The target is the AP complex subunit sigma.

Target sequence: MGIRFVLMVNKQGQTRLAQYYEYLTLEERRALEGEIVRKCLARNEQQCSFVEHRNYKIVYRRYASLFFLVGVDDDENELAILEFIHLLVETMDRHFGNVCELDIMFHLEKAHFMLEEMVMNGCIVETSKSNILTPIQLMDKTS

Starting minibinder: SLEERFFRRLRRLRRKVERAIREASRDRARNRERAKELLEEAFDAALDVQYRAPARVQRRFLRELSKVLRLMEEELWKPRQ

The predicted pose of the binder on its target:
Amino acid sequence: MGIRFVLMVNKQGQTRLAQYYEYLTLEERRALEGEIVRKCLARNEQQCSFVEHRNYKIVYRRYASLFFLVGVDDDENELAILEFIHLLVETMDRHFGNVCELDIMFHLEKAHFMLEEMVMNGCIVETSKSNILTPIQLMDKTS
Amino acid sequence: SLEERFFRRLRRLRRKVERAIREASRDRARNRERAKELLEEAFDAALDVQYRAPARVQRRFLRELSKVLRLMEEELWKPRQ
Repeated sequence: MGIRFVLMVNKQGQTRLAQYYEYLTLEERRALEGEIVRKCLARNEQQCSFVEHRNYKIVYRRYASLFFLVGVDDDENELAILEFIHLLVETMDRHFGNVCELDIMFHLEKAHFMLEEMVMNGCIVETSKSNILTPIQLMDKTS
Repeated sequence: SLEERFFRRLRRLRRKVERAIREASRDRARNRERAKELLEEAFDAALDVQYRAPARVQRRFLRELSKVLRLMEEELWKPRQ
């Protein structure tokens, strides 16, 4: 139950961040990512923000040039996942200022840290932007 | 070992970045194009580690990669201001 993976992809379908909370073989991940990215990126912005794929429910949102795709169990609340995506983007936006693909690319460790602070074993465990960002600011000063 | 291969690839990437900085063009667009190529290689390496390595190795790899990415941003990409 919960979040199974979080993906961040660009308009060309290239994965820029991936976090899996279950084991998949490399072949399975490649197939899954190719299929769901194709489905989600082809959809009209007015269509609902989720699709079903195999045993996953995929909740997705577009923010500028990035697509956020979150795979969840059937029992997970889609609205909660949409709010999670929004929170993640807002947290990144607070840190980077108008976050874009290149901010993620140049600062991949920070992007992963934000996600790791918010989600543990597929469960959302932190929702305070300040709590997420304070350790990141300390990383900058001590590295 | 597999872990040694990941970090050997990272060291090779770092040397490519350092070479690109030494050979940087006066043409900003050319430097940025080279940075984009190196970023793609960096992401391929990071995803490979993410898919195949245990969490400890992933964190160590990302920490070391961040040093290379910072150098690339500062020396090849930075002058966009």

All structures and outcomes here are predictions from a structural model, and none has been verified by experiment.

The first variant put histidine in place of the binder's Lys36 and lysine in place of Glu73, a pair predicted to be neutral. Position 36, on helix 2, had no lasting contact with the target either way. On helix 3, position 73 still lay against target Phe106 and hydrogen-bonded to His107 despite the reversed charge. The starting design remained the parent sequence.

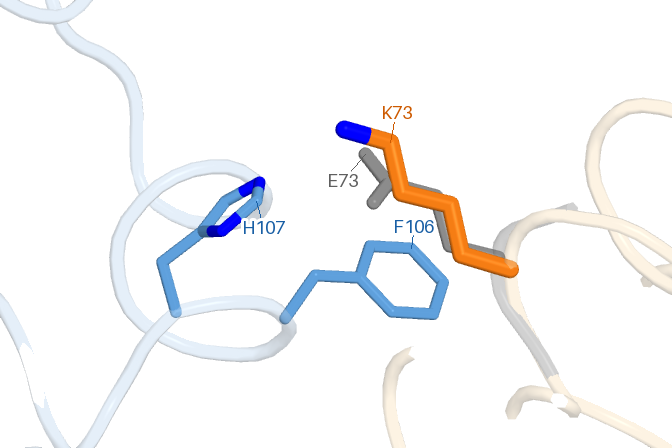
Lysine in place of Glu73 near target Phe106 and His107, with the old side chain gray, the new one orange and target residues blue. Only one of the repeated predictions is pictured each time, with dashes for its possible hydrogen bonds; some don't hold up in repeat predictions, and the text doesn't count them.

Leucine in place of Ala55, again with lysine in place of Glu73, ranked about level with the parent sequence. Leu55 grazed target Glu116, which also gained a salt bridge to binder Arg59. These additions brought no clear advantage, and neither replacement was kept.

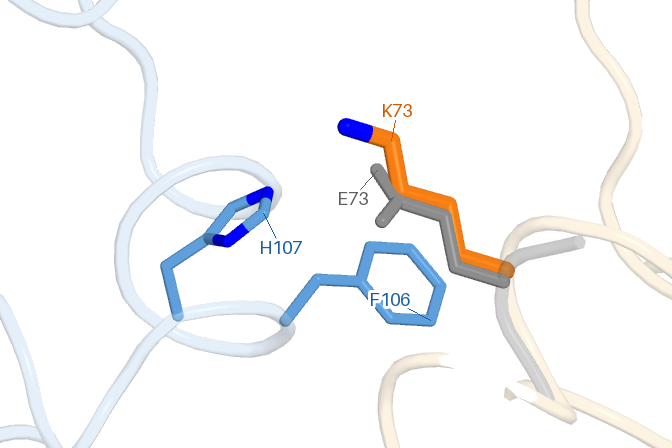
Lysine in place of Glu73, beside target Phe106 and His107.

With phenylalanine in place of Leu65 and glutamine in place of Glu73, predicted affinity rose sharply. The leucine had only brushed target Leu108, whereas the larger ring packed against it. Gln73 stayed on target Phe106 but lacked the hydrogen bond to His107, and binder Tyr51 gained contact with target Ala18. Better hydrophobic packing is a plausible cause, though neither replacement was tested alone. This variant became the parent sequence.

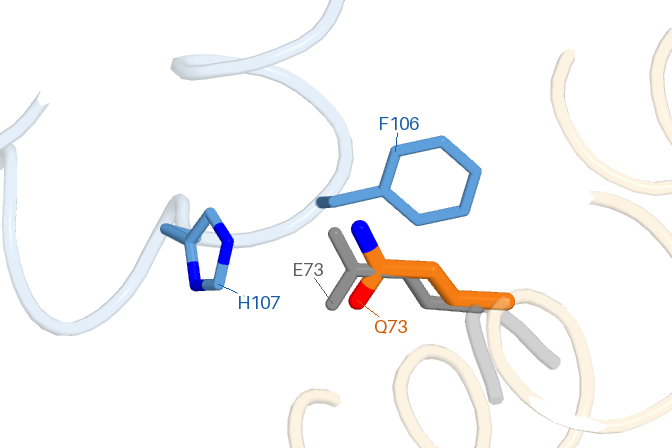
Glutamine in place of Glu73, with target Phe106 and His107.

Tyrosines in place of both Glu40 and Gln73 ranked far worse. Position 40, on helix 2, traded a salt bridge with target Arg16 for packing against Met105, while Tyr73 lay against target Phe106 and His107. The binder shifted, separating its Leu47 from target Thr15, and its Gln50 hydrogen-bonded to target Glu33 instead of the Ala18 backbone and His112. Accommodating the rings may have pulled helix 2 out of position.

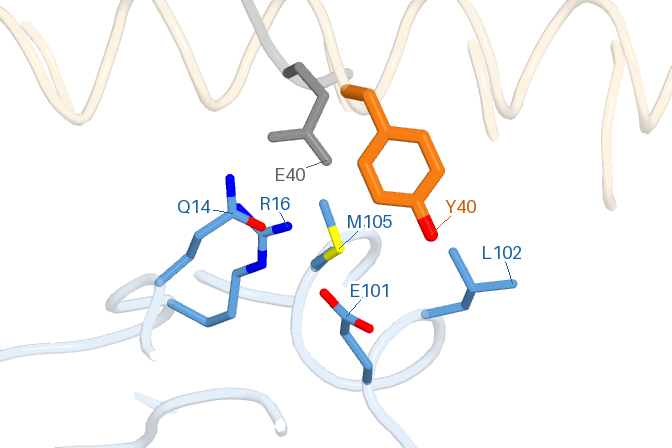
Tyrosine in place of Glu40, near target Arg16, Leu102 and Met105.

Tryptophan in place of Phe43 and valine in place of Leu47, both on helix 2, were predicted to be strongly deleterious together. Trp43 retained target Arg16 and Met105 and reached Glu101, but lost Leu108. The shorter Val47 scarcely reached target Thr15. Binder Phe65 also came off target Leu108, and binder Trp77 off target Phe106, suggesting a loss of packing that new contacts elsewhere could not repay.

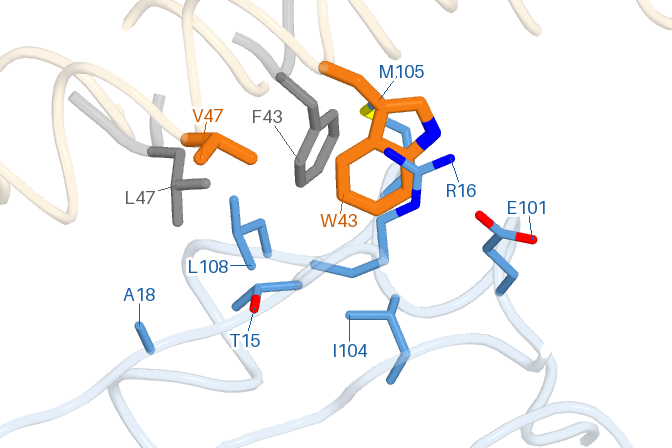
Tryptophan in place of Phe43 and valine in place of Leu47, with target Thr15, Arg16, Met105 and Leu108.

Methionine in place of Gln50, with phenylalanine in place of Trp77, made predicted affinity fall steeply. Met50 still touched target His112, but could not reproduce the amide's hydrogen bonds to that residue and the Ala18 backbone. Near the end of helix 3, the smaller Phe77 held target Phe106 but lost Leu102. Either loss could account for the drop.

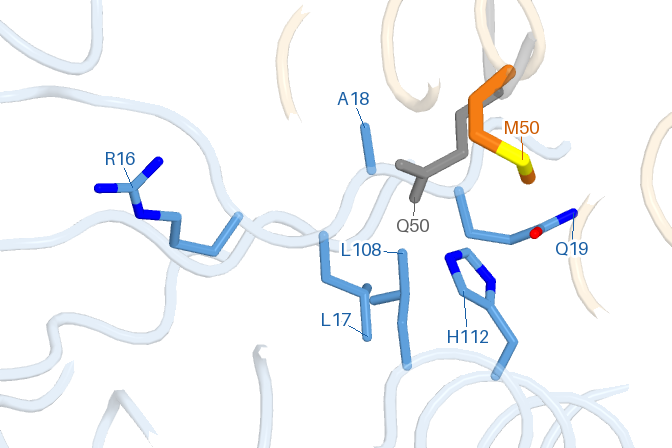
Methionine in place of Gln50, near target Ala18 and His112.

A variant with isoleucine in place of Phe43 and glutamine in place of Leu47 ranked far below the parent sequence. It could not be placed reliably on the target, so its contacts are unknown. Phe43 had rested against target Arg16, Met105 and Leu108, and Leu47 against target Thr15. A branched isoleucine and a polar glutamine may have fitted that surface poorly.

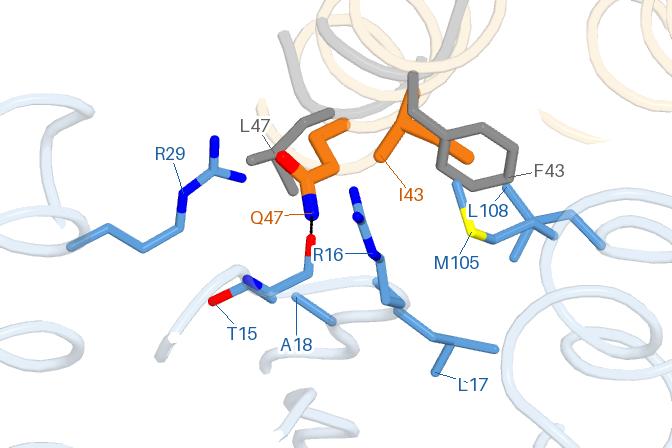
Isoleucine in place of Phe43 and glutamine in place of Leu47, with target Thr15, Arg16, Met105 and Leu108.

Combining methionine in place of Gln50 with glutamine in place of Tyr51 was predicted to be very harmful, and no dependable binding arrangement emerged. Tyr51 had nestled among target Ala18, Tyr20, Leu26, Arg29 and Glu33, hydrogen-bonding to Glu33. Removing that ring along with the amide at position 50 probably stripped this end of helix 2 of much of its grip.

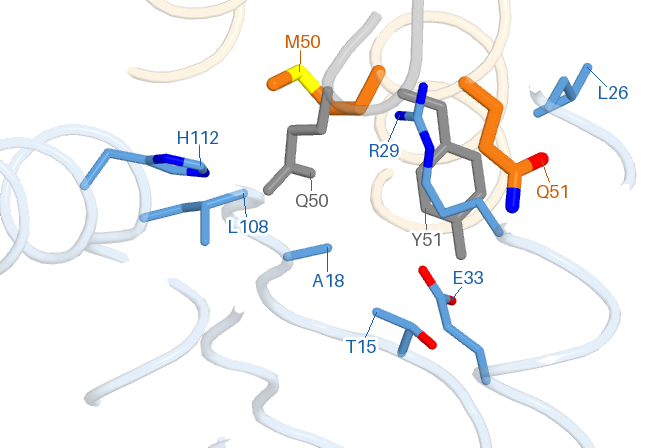
Methionine in place of Gln50 and glutamine in place of Tyr51, with target Ala18, Leu26, Glu33 and His112.

Predicted affinity fell sharply with valines in place of Leu39 and Leu47. The leucines had reached target Phe106 and Thr15, respectively. Valine is shorter and less suited to a helix, so reach or helix stability may have suffered, although the modelled complex was too uncertain to tell.

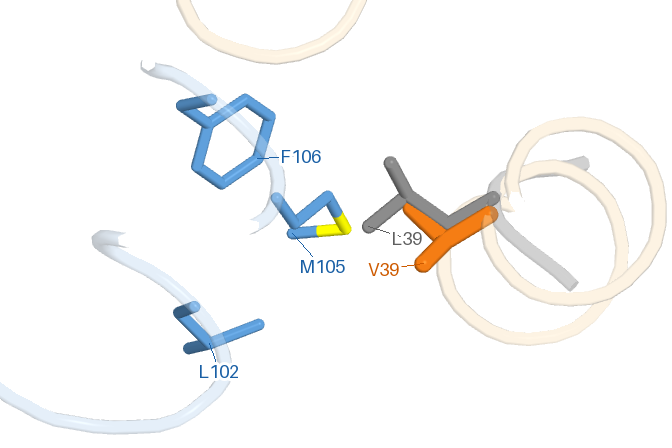
Valine in place of Leu39, near target Leu102, Met105 and Phe106.

Glutamine in place of Leu62 and aspartate in place of Leu69 together ranked much worse, leaving the binder's position unresolved. In the parent sequence, Leu62 covered target Leu108, Glu109 and His112, and Leu69 met target Phe106. Burying polar or charged groups on this face of helix 3 would probably be costly, since they must give up their contact with water.

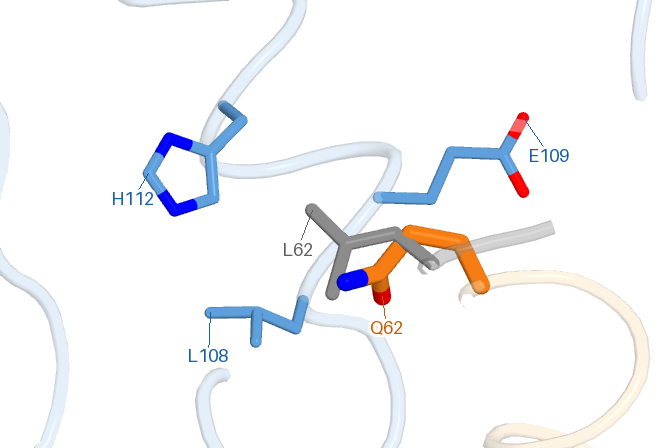
Glutamine in place of Leu62, with target Leu108, Glu109 and His112.

Tryptophan in place of Phe65, paired with histidine in place of Ser66, was predicted to be highly deleterious. Phe65 had contacted target Leu108, while the small Ser66 hydrogen-bonded to target Glu109. Enlarging both neighbours may have crowded the interface, but there was no trustworthy structure to confirm it.

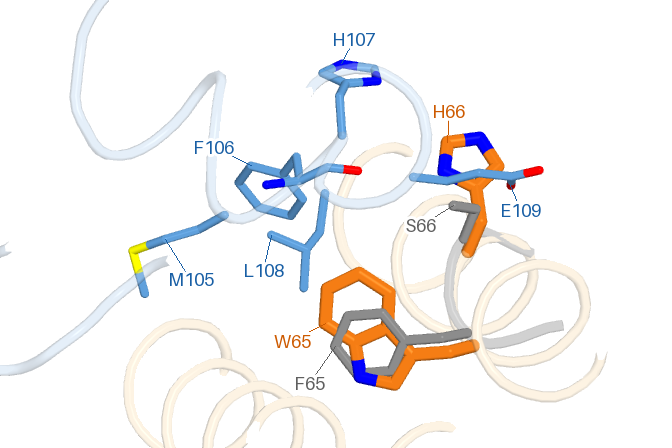
Tryptophan in place of Phe65 and histidine in place of Ser66, near target Leu108 and Glu109.

Leucine in place of Glu40 and valine in place of Gln73 left predicted affinity about unchanged. Leu40 only skimmed target Arg16, giving up the salt bridge, while Val73 touched target Leu102 as well as Phe106. Among other adjustments, binder Gln50 gained a hydrogen bond to the backbone of target Arg16. The salt bridge thus seemed dispensable, at least in this combination. The parent sequence was retained.

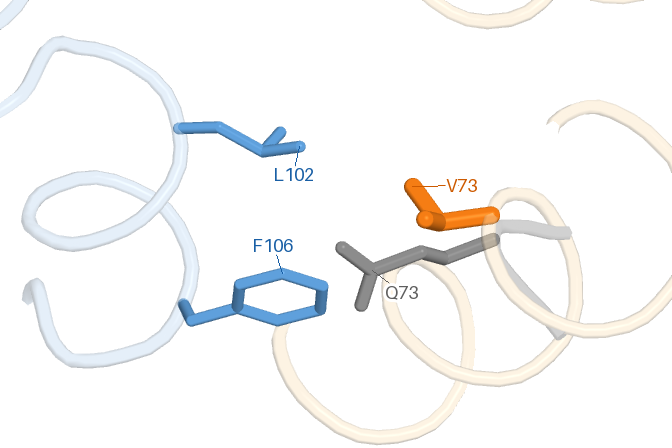
Valine in place of Gln73 beside target Leu102 and Phe106, with the old binder overlaid on the new pose.

With tyrosine in place of Gln50 and tryptophan in place of Tyr51, the design ranked far worse. Tyr50 kept a hydrogen bond to target His112 and touched Ala18, but no longer bonded to its backbone. Trp51 reached target Arg30, yet lost Ala18, Tyr20 and the hydrogen bonds to Arg29 and Glu33. Larger rings apparently could not substitute for well-placed polar groups.

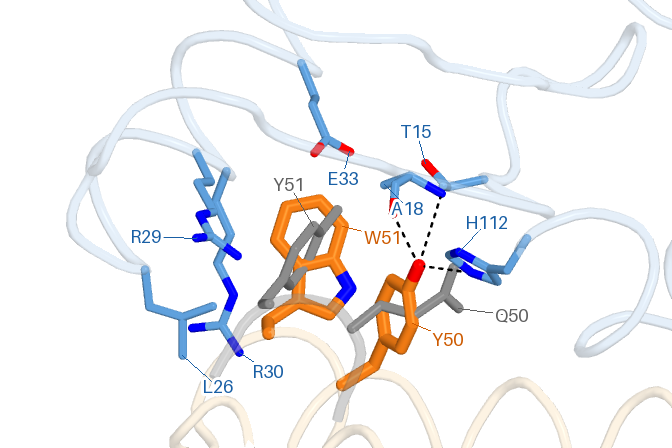
Tyrosine in place of Gln50 and tryptophan in place of Tyr51, with target Ala18, Arg29, Glu33 and His112.

Asparagine in place of Leu62, with lysine in place of Leu69, caused a large fall in predicted affinity and gave no reliable complex. Variants with either charge at position 69 had now fared badly, each alongside an amide at 62. This suggests that target Leu108 and Phe106 favor nonpolar partners here, without showing which binder position mattered more.

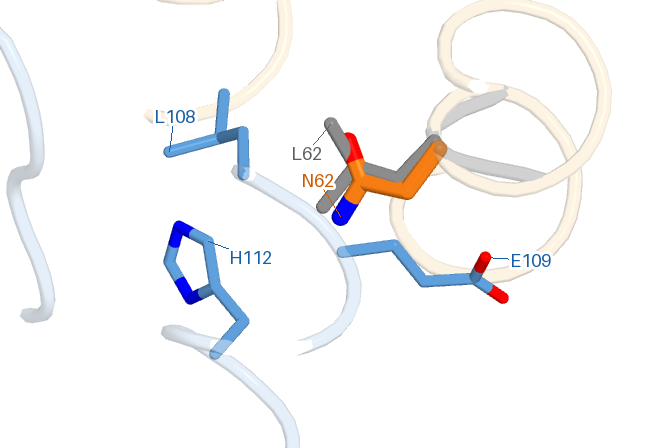
Asparagine in place of Leu62 near target Leu108, Glu109 and His112, with the variant overlaid on the earlier design's pose.

Methionine in place of Phe43 and lysine in place of Gln73 were jointly predicted to be beneficial. Met43 kept target Arg16 and Met105 but not Leu108, and binder Tyr51 lost its packing against target Arg29. Lys73 stayed on target Phe106 and restored the hydrogen bond to His107. That bond or methionine's flexibility may have helped, but the contacts do not settle it. Both replacements entered the parent sequence.

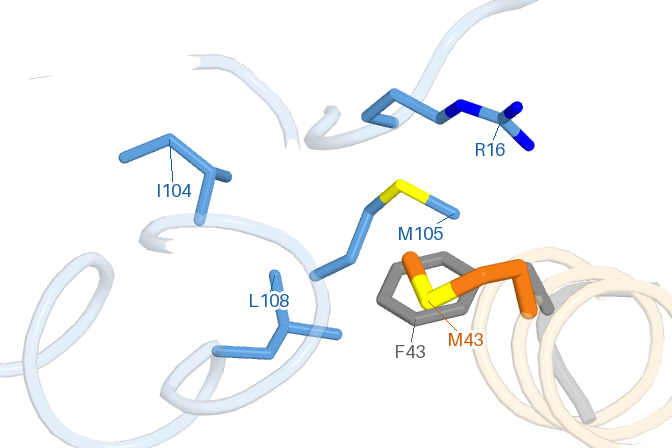
Methionine in place of Phe43, with target Arg16, Ile104, Met105 and Leu108.

Alanine in place of Gln50, with phenylalanine in place of Lys73, ranked far below this new parent sequence. Its placement was uncertain, but neither new side chain could supply the former hydrogen bonds to target Ala18, His112 or His107. Position 73 had tolerated a nonpolar valine, making the loss of Gln50 the likelier cause.

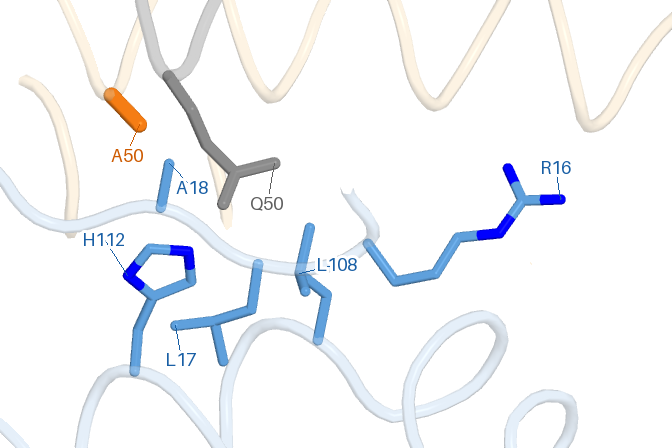
Alanine in place of Gln50, near target Ala18 and His112.

Lysine in place of Arg52 and methionine in place of Phe65 were predicted to be harmless, but offered no gain and were not kept. Lys52 made only glancing contact with target Leu26, and Met65 had no steady partner. Binder Met43 meanwhile switched from target Arg16 to Leu108, perhaps covering for the missing ring.

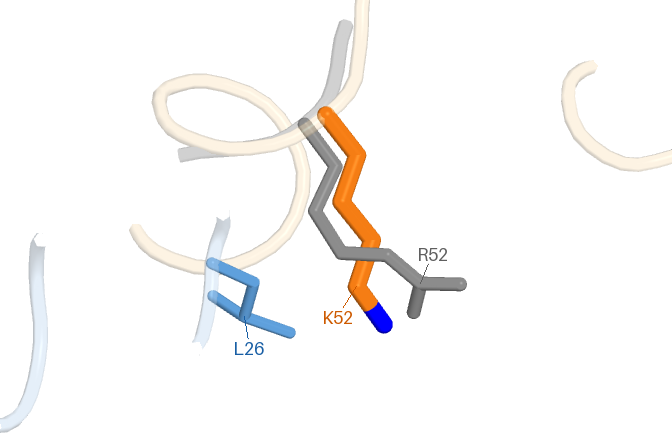
Lysine in place of Arg52, beside target Leu26.

The best design ranked far better than the start and had a confidently predicted interface. It carried methionine in place of Phe43, phenylalanine in place of Leu65 and lysine in place of Glu73.

Final sequence: SLEERFFRRLRRLRRKVERAIREASRDRARNRERAKELLEEAMDAALDVQYRAPARVQRRFLREFSKVLRLMKEELWKPRQ

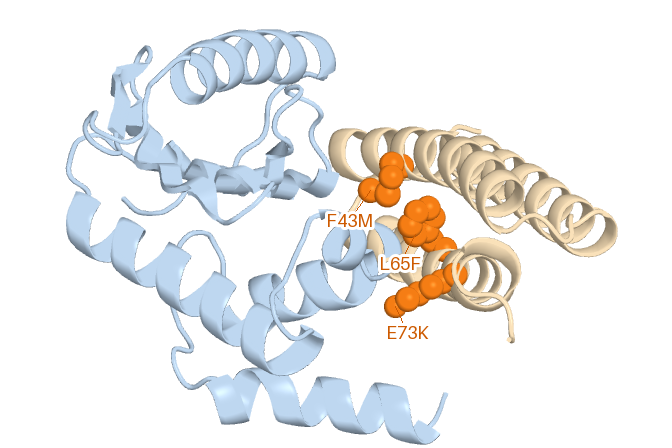
The whole final complex, with the target pale blue, the binder pale orange and the changed side chains Met43, Phe65 and Lys73 as orange spheres.

Because replacements came in pairs, the preferences of single positions remain inferences. On binder helix 2, the predictions favored glutamine at 50, hydrogen-bonding to target His112 and the Ala18 backbone, and tyrosine at 51, combining broad packing with a hydrogen bond to target Glu33. They also favored leucines at 39 and 47, and methionine or phenylalanine at 43.

On helix 3, they favored hydrophobic cover for target Leu102, Phe106 and Leu108, supplied by binder Leu62, Leu69 and Trp77, with phenylalanine or possibly methionine at 65 and a small hydrogen-bonding serine at 66. Position 73 was more permissive, with lysine offering both packing and a hydrogen bond. The predictions argued against replacing Gln50 or Tyr51, shortening the leucines at 39 and 47, putting polar groups at 47, 62 or 69, and adding bulk at 40, 43 or 66.